# Mutating a nanobody against a Caldisericota nucleotidyltransferase domain

The target is a polymerase beta nucleotidyltransferase domain-containing protein from Caldisericota.

Target sequence: MEEIKKITKILLKKRFITFAILFGSFATHKAKETSDIDLGIFLKKNLTILDLGELVSELETITKRQIDIVTLNKLYEENPSFAYSIITTGKVLFTKDKNALSEYKTKVFLYYFDFKPTLRLINEAFIKRISEGRIGDRNYTG

Starting nanobody, numbered sequentially rather than by an antibody scheme: QVQLVETGGGLVQPGGSLRLSCTASGFTFSSYVSTWYRQAPGKQRELVAVIMRSSGRTNYTDSVRGRFTISRDNTKNMVYLQMNSLKPEDTAVYYCNVNGGESWGQGTQVTVSS

Here is the predicted structure of the unmutated complex.
Amino acid sequence: MEEIKKITKILLKKRFITFAILFGSFATHKAKETSDIDLGIFLKKNLTILDLGELVSELETITKRQIDIVTLNKLYEENPSFAYSIITTGKVLFTKDKNALSEYKTKVFLYYFDFKPTLRLINEAFIKRISEGRIGDRNYTG
Amino acid sequence: QVQLVETGGGLVQPGGSLRLSCTASGFTFSSYVSTWYRQAPGKQRELVAVIMRSSGRTNYTDSVRGRFTISRDNTKNMVYLQMNSLKPEDTAVYYCNVNGGESWGQGTQVTVSS
């Protein structure tokens, strides 16, 4: 997957990207020769729509593949199911801030279980495991 | 100069259908992940449908999966939401956007009542 290495190198150079996650067929080893590359990015600062389109174009030029970019910053509250799918099936390409990534994953879990009423029985069992001091006890204050 | 216009809302009985349309100016949907959101009174805005710009793969919130279909027409710079088997809980103002977009249109009201 030489395309993924090229993408990672480019995204690392962007100061406004804190972490990036590969998802979709490339992350699940189901990519085909014509498959698109799906990327979640967590931004240090908002991009304009035009700046975001320019990043897509740069990556497409280098990889010769179509690129989908999903900004992660608000996704955990706007569509917890989509955010959950990305963090549970995706592969982290890099993070410049391990605490920011860990906090993001925690928010995704909290929102996902709050927004899935059909999973409430399962959610109660999962929250009990979290209260045993694994993920939830690591919420950060600075 | 980024502008989004939603149309196609209305009053419909449970089980009915509506097709929402979205046009944009100042950018083209073909370069972005396109989205539909909804917001009911007193509730948080929900991202109900996503279509990946290149693969055409879609994502839906669980409450609408199998009933709603997002699509796009890149030649007309339009995004659509086909809503079937509508339920009272689908009542909301619906907005189109792109992922990461900060500009919002006025939205279009969908009301499902018996």

Structures and outcomes alike are computed, so each verdict reflects a modelled interface and not an experiment.

## The binder's CDR3 and CDR1

What does p.Glu102Pro do in the binder's CDR3?

It is predicted to impair binding. Glutamate rests against the target's Asn46 and hydrogen-bonds to it, whereas proline only grazes target Leu47 and Thr48. Hydrogen bonds to target Asn79 also disappear. Losing the polar side chain may explain the cost, and the starting design remains the baseline.

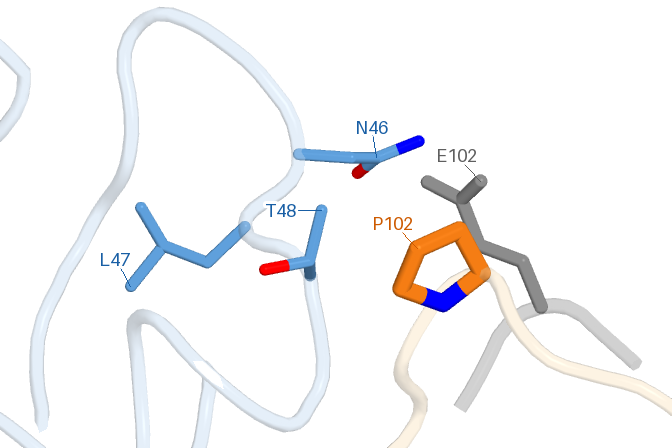
The p.Glu102Pro site with target Asn46, Leu47 and Thr48, showing the old side chain in gray, the new one in orange and target residues in blue. Throughout, dashed lines are the polar contacts of just the one model drawn; the description keeps to bonds found in a majority of the models.

How does p.Tyr32Met, in CDR1, compare with the baseline?

This mutant is expected to be a weaker binder. Tyrosine lies against the target's Ile49, Leu52 and Gly53 and hydrogen-bonds to the Ile49 backbone. Methionine retains only the packing with Ile49 and Leu52, suggesting that this helix favors both the broad ring and its hydroxyl.

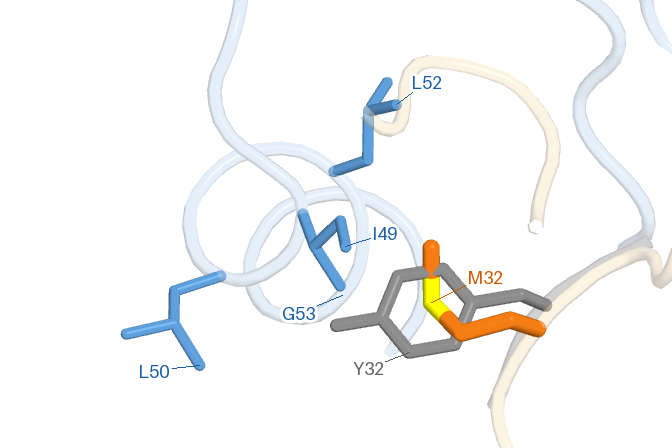
A view of p.Tyr32Met with target Ile49, Leu50, Leu52 and Gly53.

What follows from p.Phe29Leu in the same loop?

The mutation is predicted to be advantageous and joins the baseline. Neither side chain has a lasting contact with the target, so direct contacts do not explain the gain. Binder Ser54 acquires a hydrogen bond to target Gln66, perhaps through an adjustment of the loops.

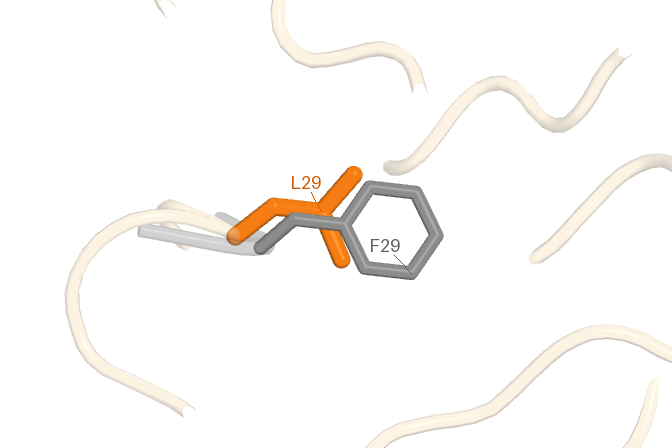
The p.Phe29Leu site, with no target residue near enough to draw.

How does CDR3 respond to p.Val98Leu?

The change is predicted to be severely damaging. Valine sits against the target's Ile49, but with leucine the binder cannot be placed reliably. Both residues are hydrophobic, so leucine's extra size or different branching is the likelier problem.

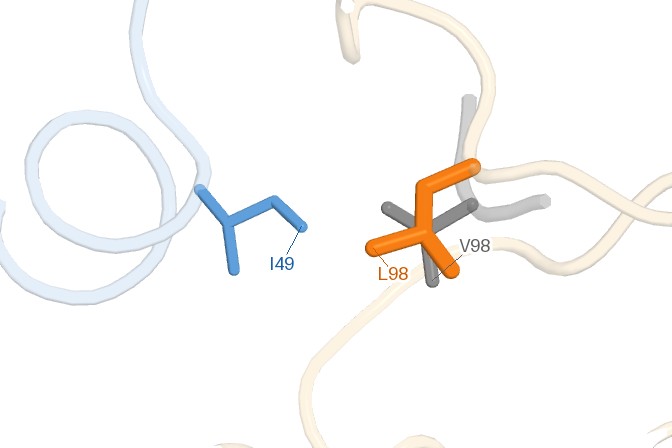
The p.Val98Leu mutation beside target Ile49.

## The binder's CDR2

What is the effect of p.Ser54Arg?

Weaker binding is expected. Serine hydrogen-bonds to the target's Asp36 and Gln66, while arginine touches Gln66 and makes neither bond. No salt bridge to Asp36 forms in exchange, which suggests that a short hydroxyl group fits this spot better than a long, positive side chain.

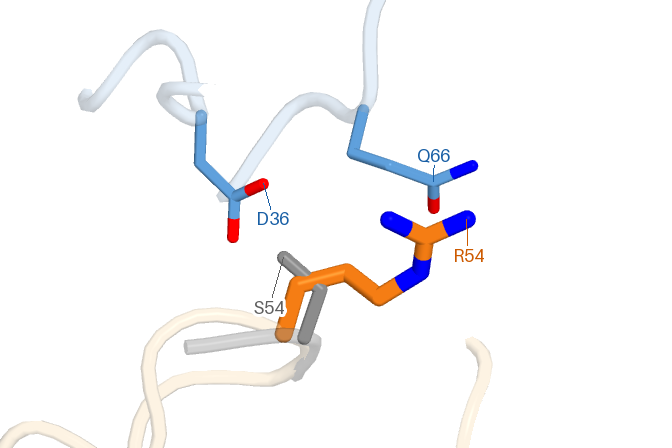
A view of p.Ser54Arg with target Asp36 and Gln66.

What about p.Ser55Arg, one position along?

It is predicted to be tolerated, with no clear change, and the baseline keeps serine. A hydrogen bond from the serine backbone to target Asp36 gives way to bonds with the side chain and backbone of target Thr34. Binder Arg57 gains a salt bridge to Asp36, so gains and losses may cancel.

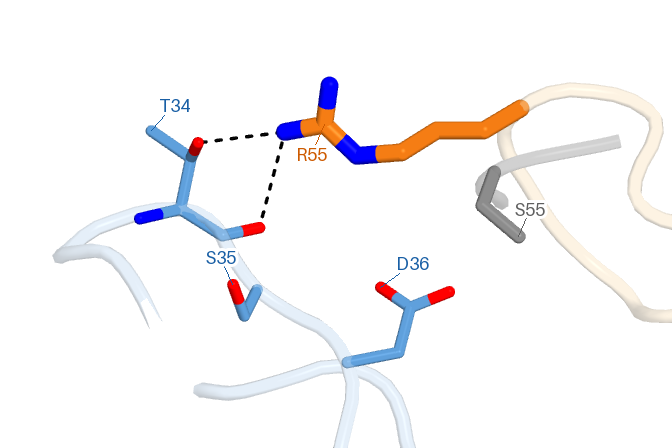
The p.Ser55Arg site with target Thr34, Ser35 and Asp36.

How does p.Val50Asn fare at the start of CDR2?

This mutant is expected to be a much weaker binder. Valine meets the ring of target Phe82, which asparagine hardly reaches, and binder Leu47 and Asn59 lose their hydrogen bonds to target Asn79. A polar amide probably suits this aromatic surface poorly.

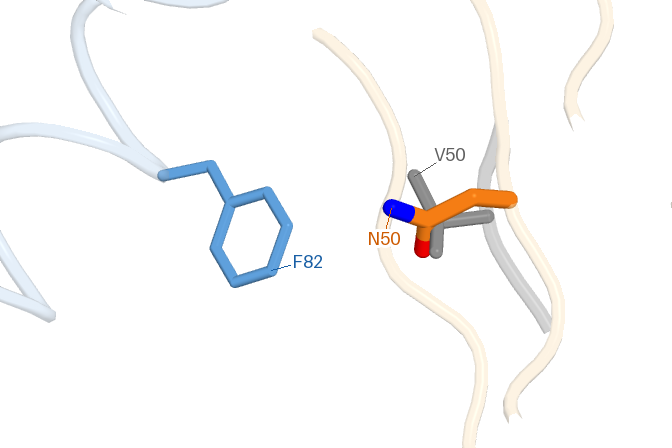
The p.Val50Asn mutation beside target Phe82.

## Around the target's Ile49 and Leu50

What happens when CDR1 carries p.Phe27Glu?

Binding is predicted to be greatly impaired. Phenylalanine lies against the target's Ile49, whereas the glutamate mutant yields no dependable model of the complex. The likely cause is a charge replacing a ring beside a hydrophobic side chain.

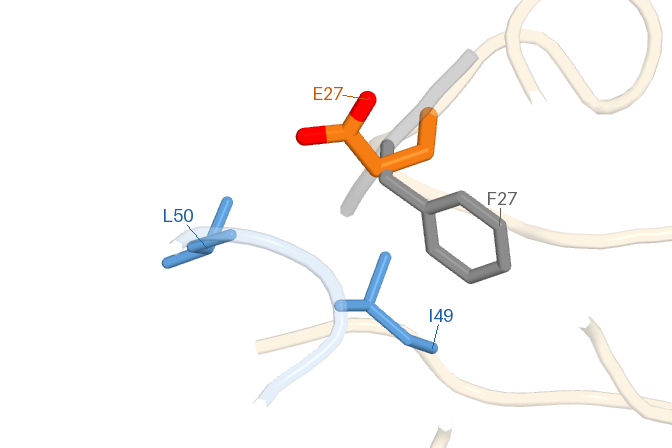
A view of p.Phe27Glu with target Ile49 and Leu50.

What does shortening a CDR3 side chain through p.Glu102Asp do?

It is predicted to improve binding and is carried forward with p.Phe29Leu. Glutamate engages target Asn46, while aspartate here touches target Thr48 and hydrogen-bonds to the Ile49 backbone. Binder Val2 also reaches target Leu50. A short carboxylate may be well placed to accept a backbone hydrogen bond where this helix begins.

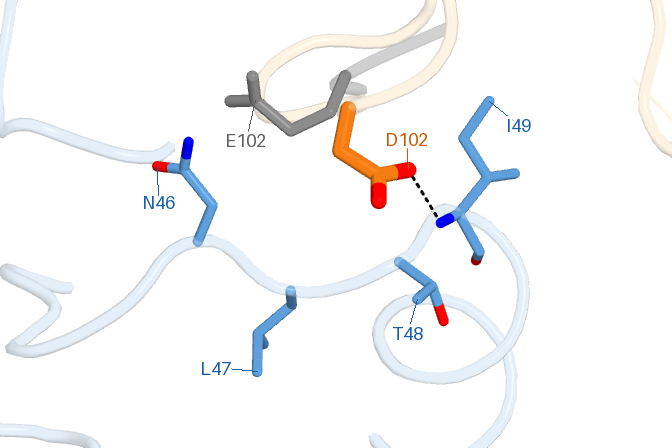
The p.Glu102Asp site with target Asn46, Leu47, Thr48 and Ile49.

How does p.Gly26Leu in CDR1 affect the design?

The mutation is predicted to be damaging. Glycine just brushes target Leu50, but leucine finds no consistent partner, and binder Val2 loses its contact with Leu50. The added bulk, or the loss of glycine's flexibility, may shift this edge of the binder.

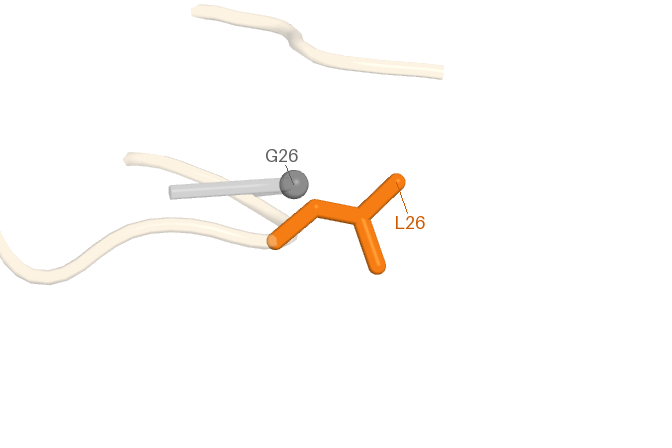
The p.Gly26Leu site, where no target residue is close enough to appear.

## The target surface from Val70 to Phe82

What comes of lengthening a CDR3 amide with p.Asn99Gln?

It is predicted to be tolerated without clear benefit, so asparagine stays. Both residues touch target Val70 and hydrogen-bond to the backbone and side chain of target Thr71. Glutamine adds packing with Thr71, while binder Gly100 loses its bond there. In this setting either amide seems to serve.

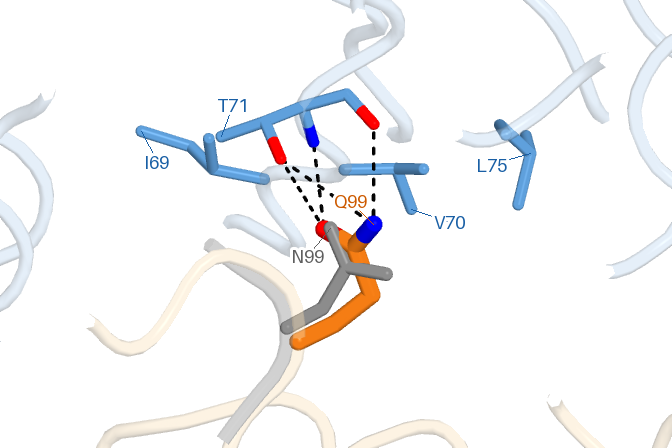
A view of p.Asn99Gln with target Ile69, Val70, Thr71 and Leu75.

Where does p.Asn59Ser, in CDR2, leave the binder?

It is expected to bind far more weakly. Serine keeps the contact with target Phe82 but lacks asparagine's hydrogen bond to target Asn79, perhaps because it is too short. Bonds from binder Leu47 to Asn79 and from binder Asp102 to target Ile49 also vanish, so the cost may be shared.

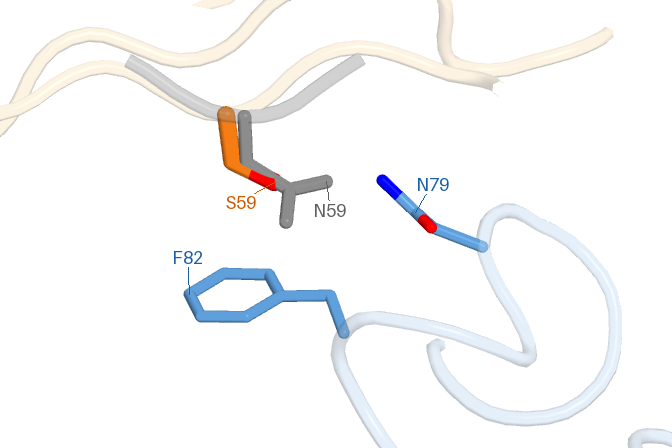
The p.Asn59Ser mutation with target Asn79 and Phe82.

What does an aromatic ring do in CDR2, as in p.Val50Phe?

This mutation is predicted to be highly damaging. Like valine, phenylalanine contacts target Phe82, but binder Leu47 loses its backbone hydrogen bonds to target Glu78 and Asn79. The ring may wedge the surfaces apart. Together with the asparagine mutant, this points to a side chain that is both small and nonpolar.

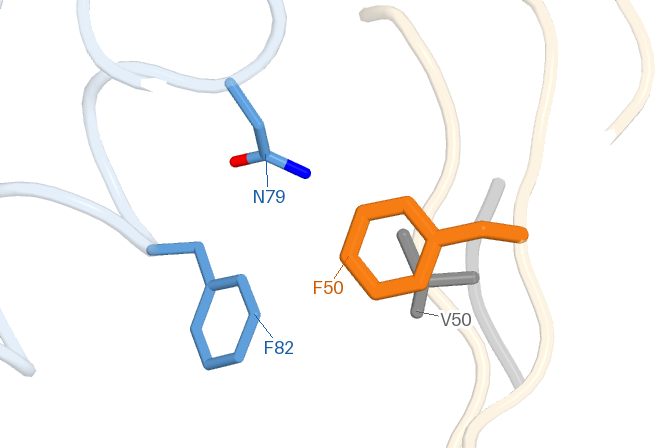
The p.Val50Phe site with target Asn79 and Phe82.

## The binder's CDR3 and the tip of CDR2

How does p.Val98Tyr compare with the baseline?

A much weaker binder is expected. Valine leans on target Ile49, while the tyrosine mutant has no trustworthy bound arrangement from which to read contacts. Leucine behaves similarly, so room at this position appears limited.

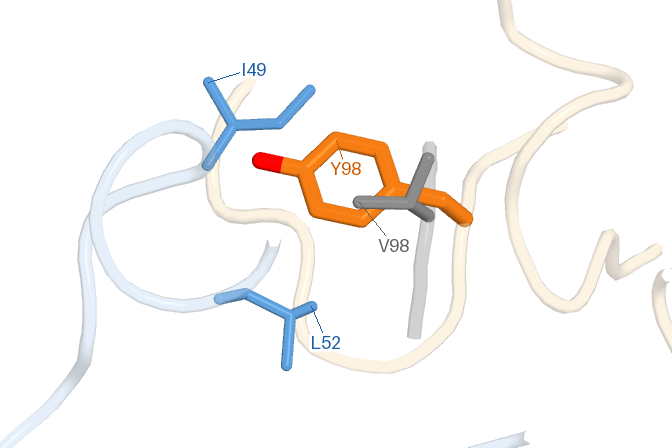
A view of p.Val98Tyr with target Ile49 and Leu52.

What results from p.Asp102Tyr?

It is predicted to impair binding severely. Tyrosine rests on target Asn46, giving up aspartate's contact with target Thr48 and its bond to the Ile49 backbone. As with proline, touching this stretch seems a poor substitute for an acidic side chain that hydrogen-bonds to it.

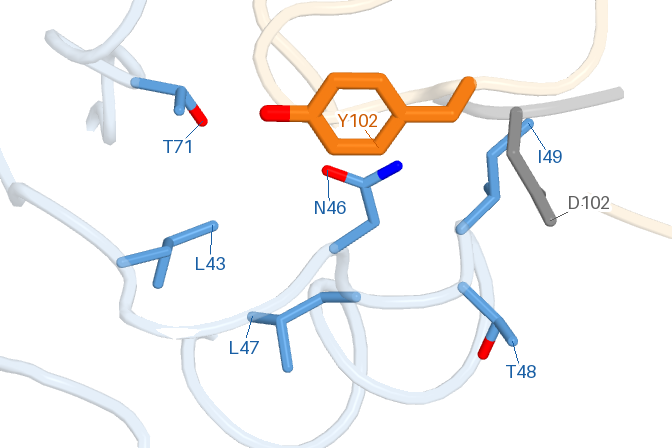
The p.Asp102Tyr site with target residues including Asn46, Thr48 and Ile49.

What does adding a side chain through p.Gly100Met do?

The mutation is predicted to be advantageous and enters the baseline. Glycine offers a backbone hydrogen bond to target Thr71, whereas methionine nestles among target Val70, Leu75 and Phe82. Covering this hydrophobic patch plausibly outweighs the losses, which include binder Val50's contact with Phe82 and binder Asn59's bond to target Asn79.

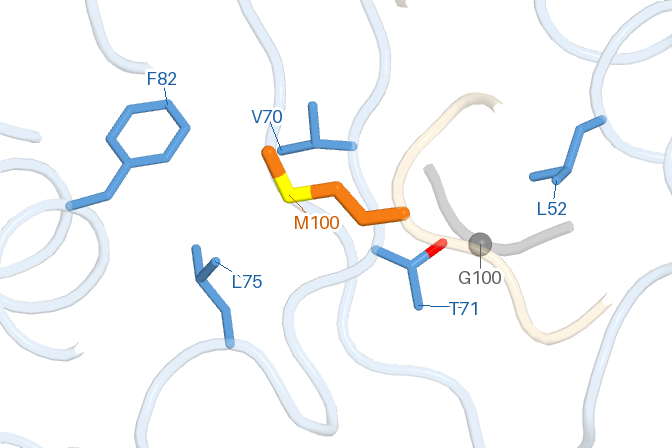
A view of p.Gly100Met with target Leu52, Val70, Thr71, Leu75 and Phe82.

How does p.Asn99Gln fare on this baseline?

Here it is predicted to be severely damaging. Asparagine now touches target Ile69 and bonds to its backbone, while its own backbone bonds to target Thr71. With glutamine, no reliable complex emerges. The neighboring binder Met100 may seat the loop so that the longer amide, tolerated earlier, no longer fits.

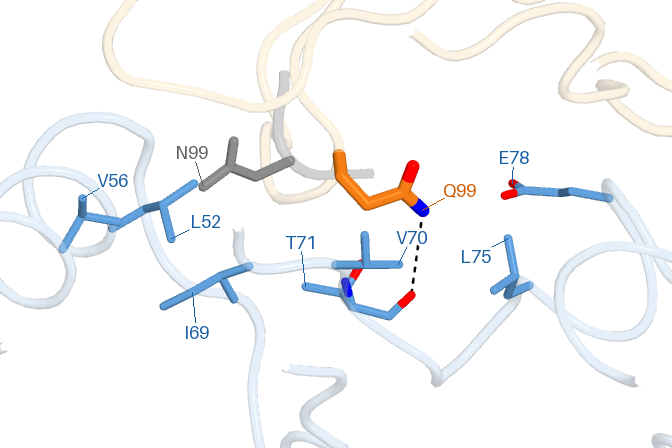
The p.Asn99Gln site with target residues including Ile69, Val70 and Thr71.

What is the effect of p.Ser55Gly in CDR2?

This mutant is expected to be a far weaker binder. Serine now hydrogen-bonds to target Asp36 through both backbone and side chain, while glycine holds no persistent contact. Arginine found substitute bonds on an earlier baseline, but glycine offers none and may also loosen the loop.

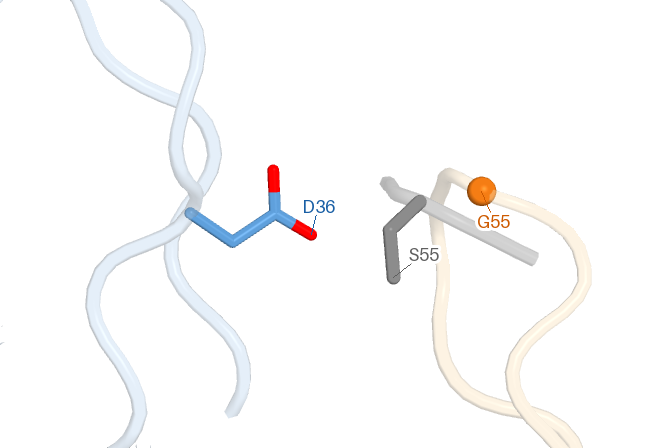
The p.Ser55Gly mutation beside target Asp36.

## The interface as a whole

The best design combines p.Phe29Leu, p.Gly100Met and p.Glu102Asp and is expected to be a much stronger binder than the starting nanobody.

Final sequence: QVQLVETGGGLVQPGGSLRLSCTASGFTLSSYVSTWYRQAPGKQRELVAVIMRSSGRTNYTDSVRGRFTISRDNTKNMVYLQMNSLKPEDTAVYYCNVNMGDSWGQGTQVTVSS

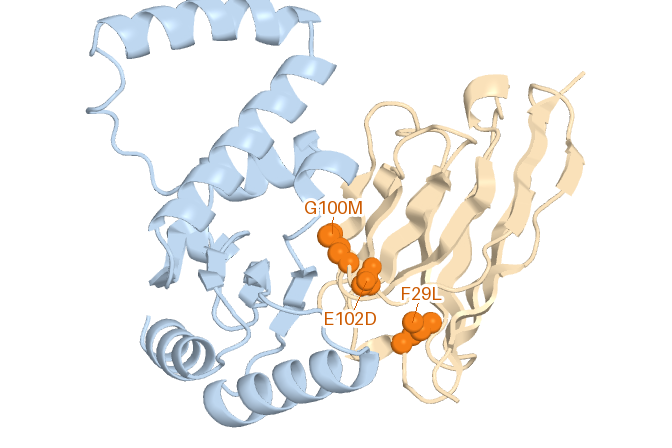
The final complex, with the target pale blue, the binder pale orange and side chains that differ from the start as orange spheres.

The predictions favor covering two hydrophobic areas of the target. Around target Ile49, they prefer binder Phe27, Tyr32 with its hydroxyl, and a compact Val98. At target Val70, Leu75 and Phe82, they favor methionine at binder position 100. A small, nonpolar Val50 and the amide of Asn59 are also preferred in the binder, although both are varied only before Met100 alters their contacts.

The favored polar residues on the binder are mostly short: Ser54 and Ser55 at target Asp36, Asn99 along the target's Ile69 to Thr71 strand, and Asp102, which bonds to target Asn46 in the final model. Binder Arg53 forms a salt bridge with target Glu60, and binder Arg57 with target Asp38 and Asp68, though no mutant tests them.

In the binder, the predictions argue against extra bulk at 26, 50, 54 and 98, a negative charge at 27, a polar amide at 50, glycine at 55, proline or tyrosine at 102, and glutamine at 99 once Met100 is present.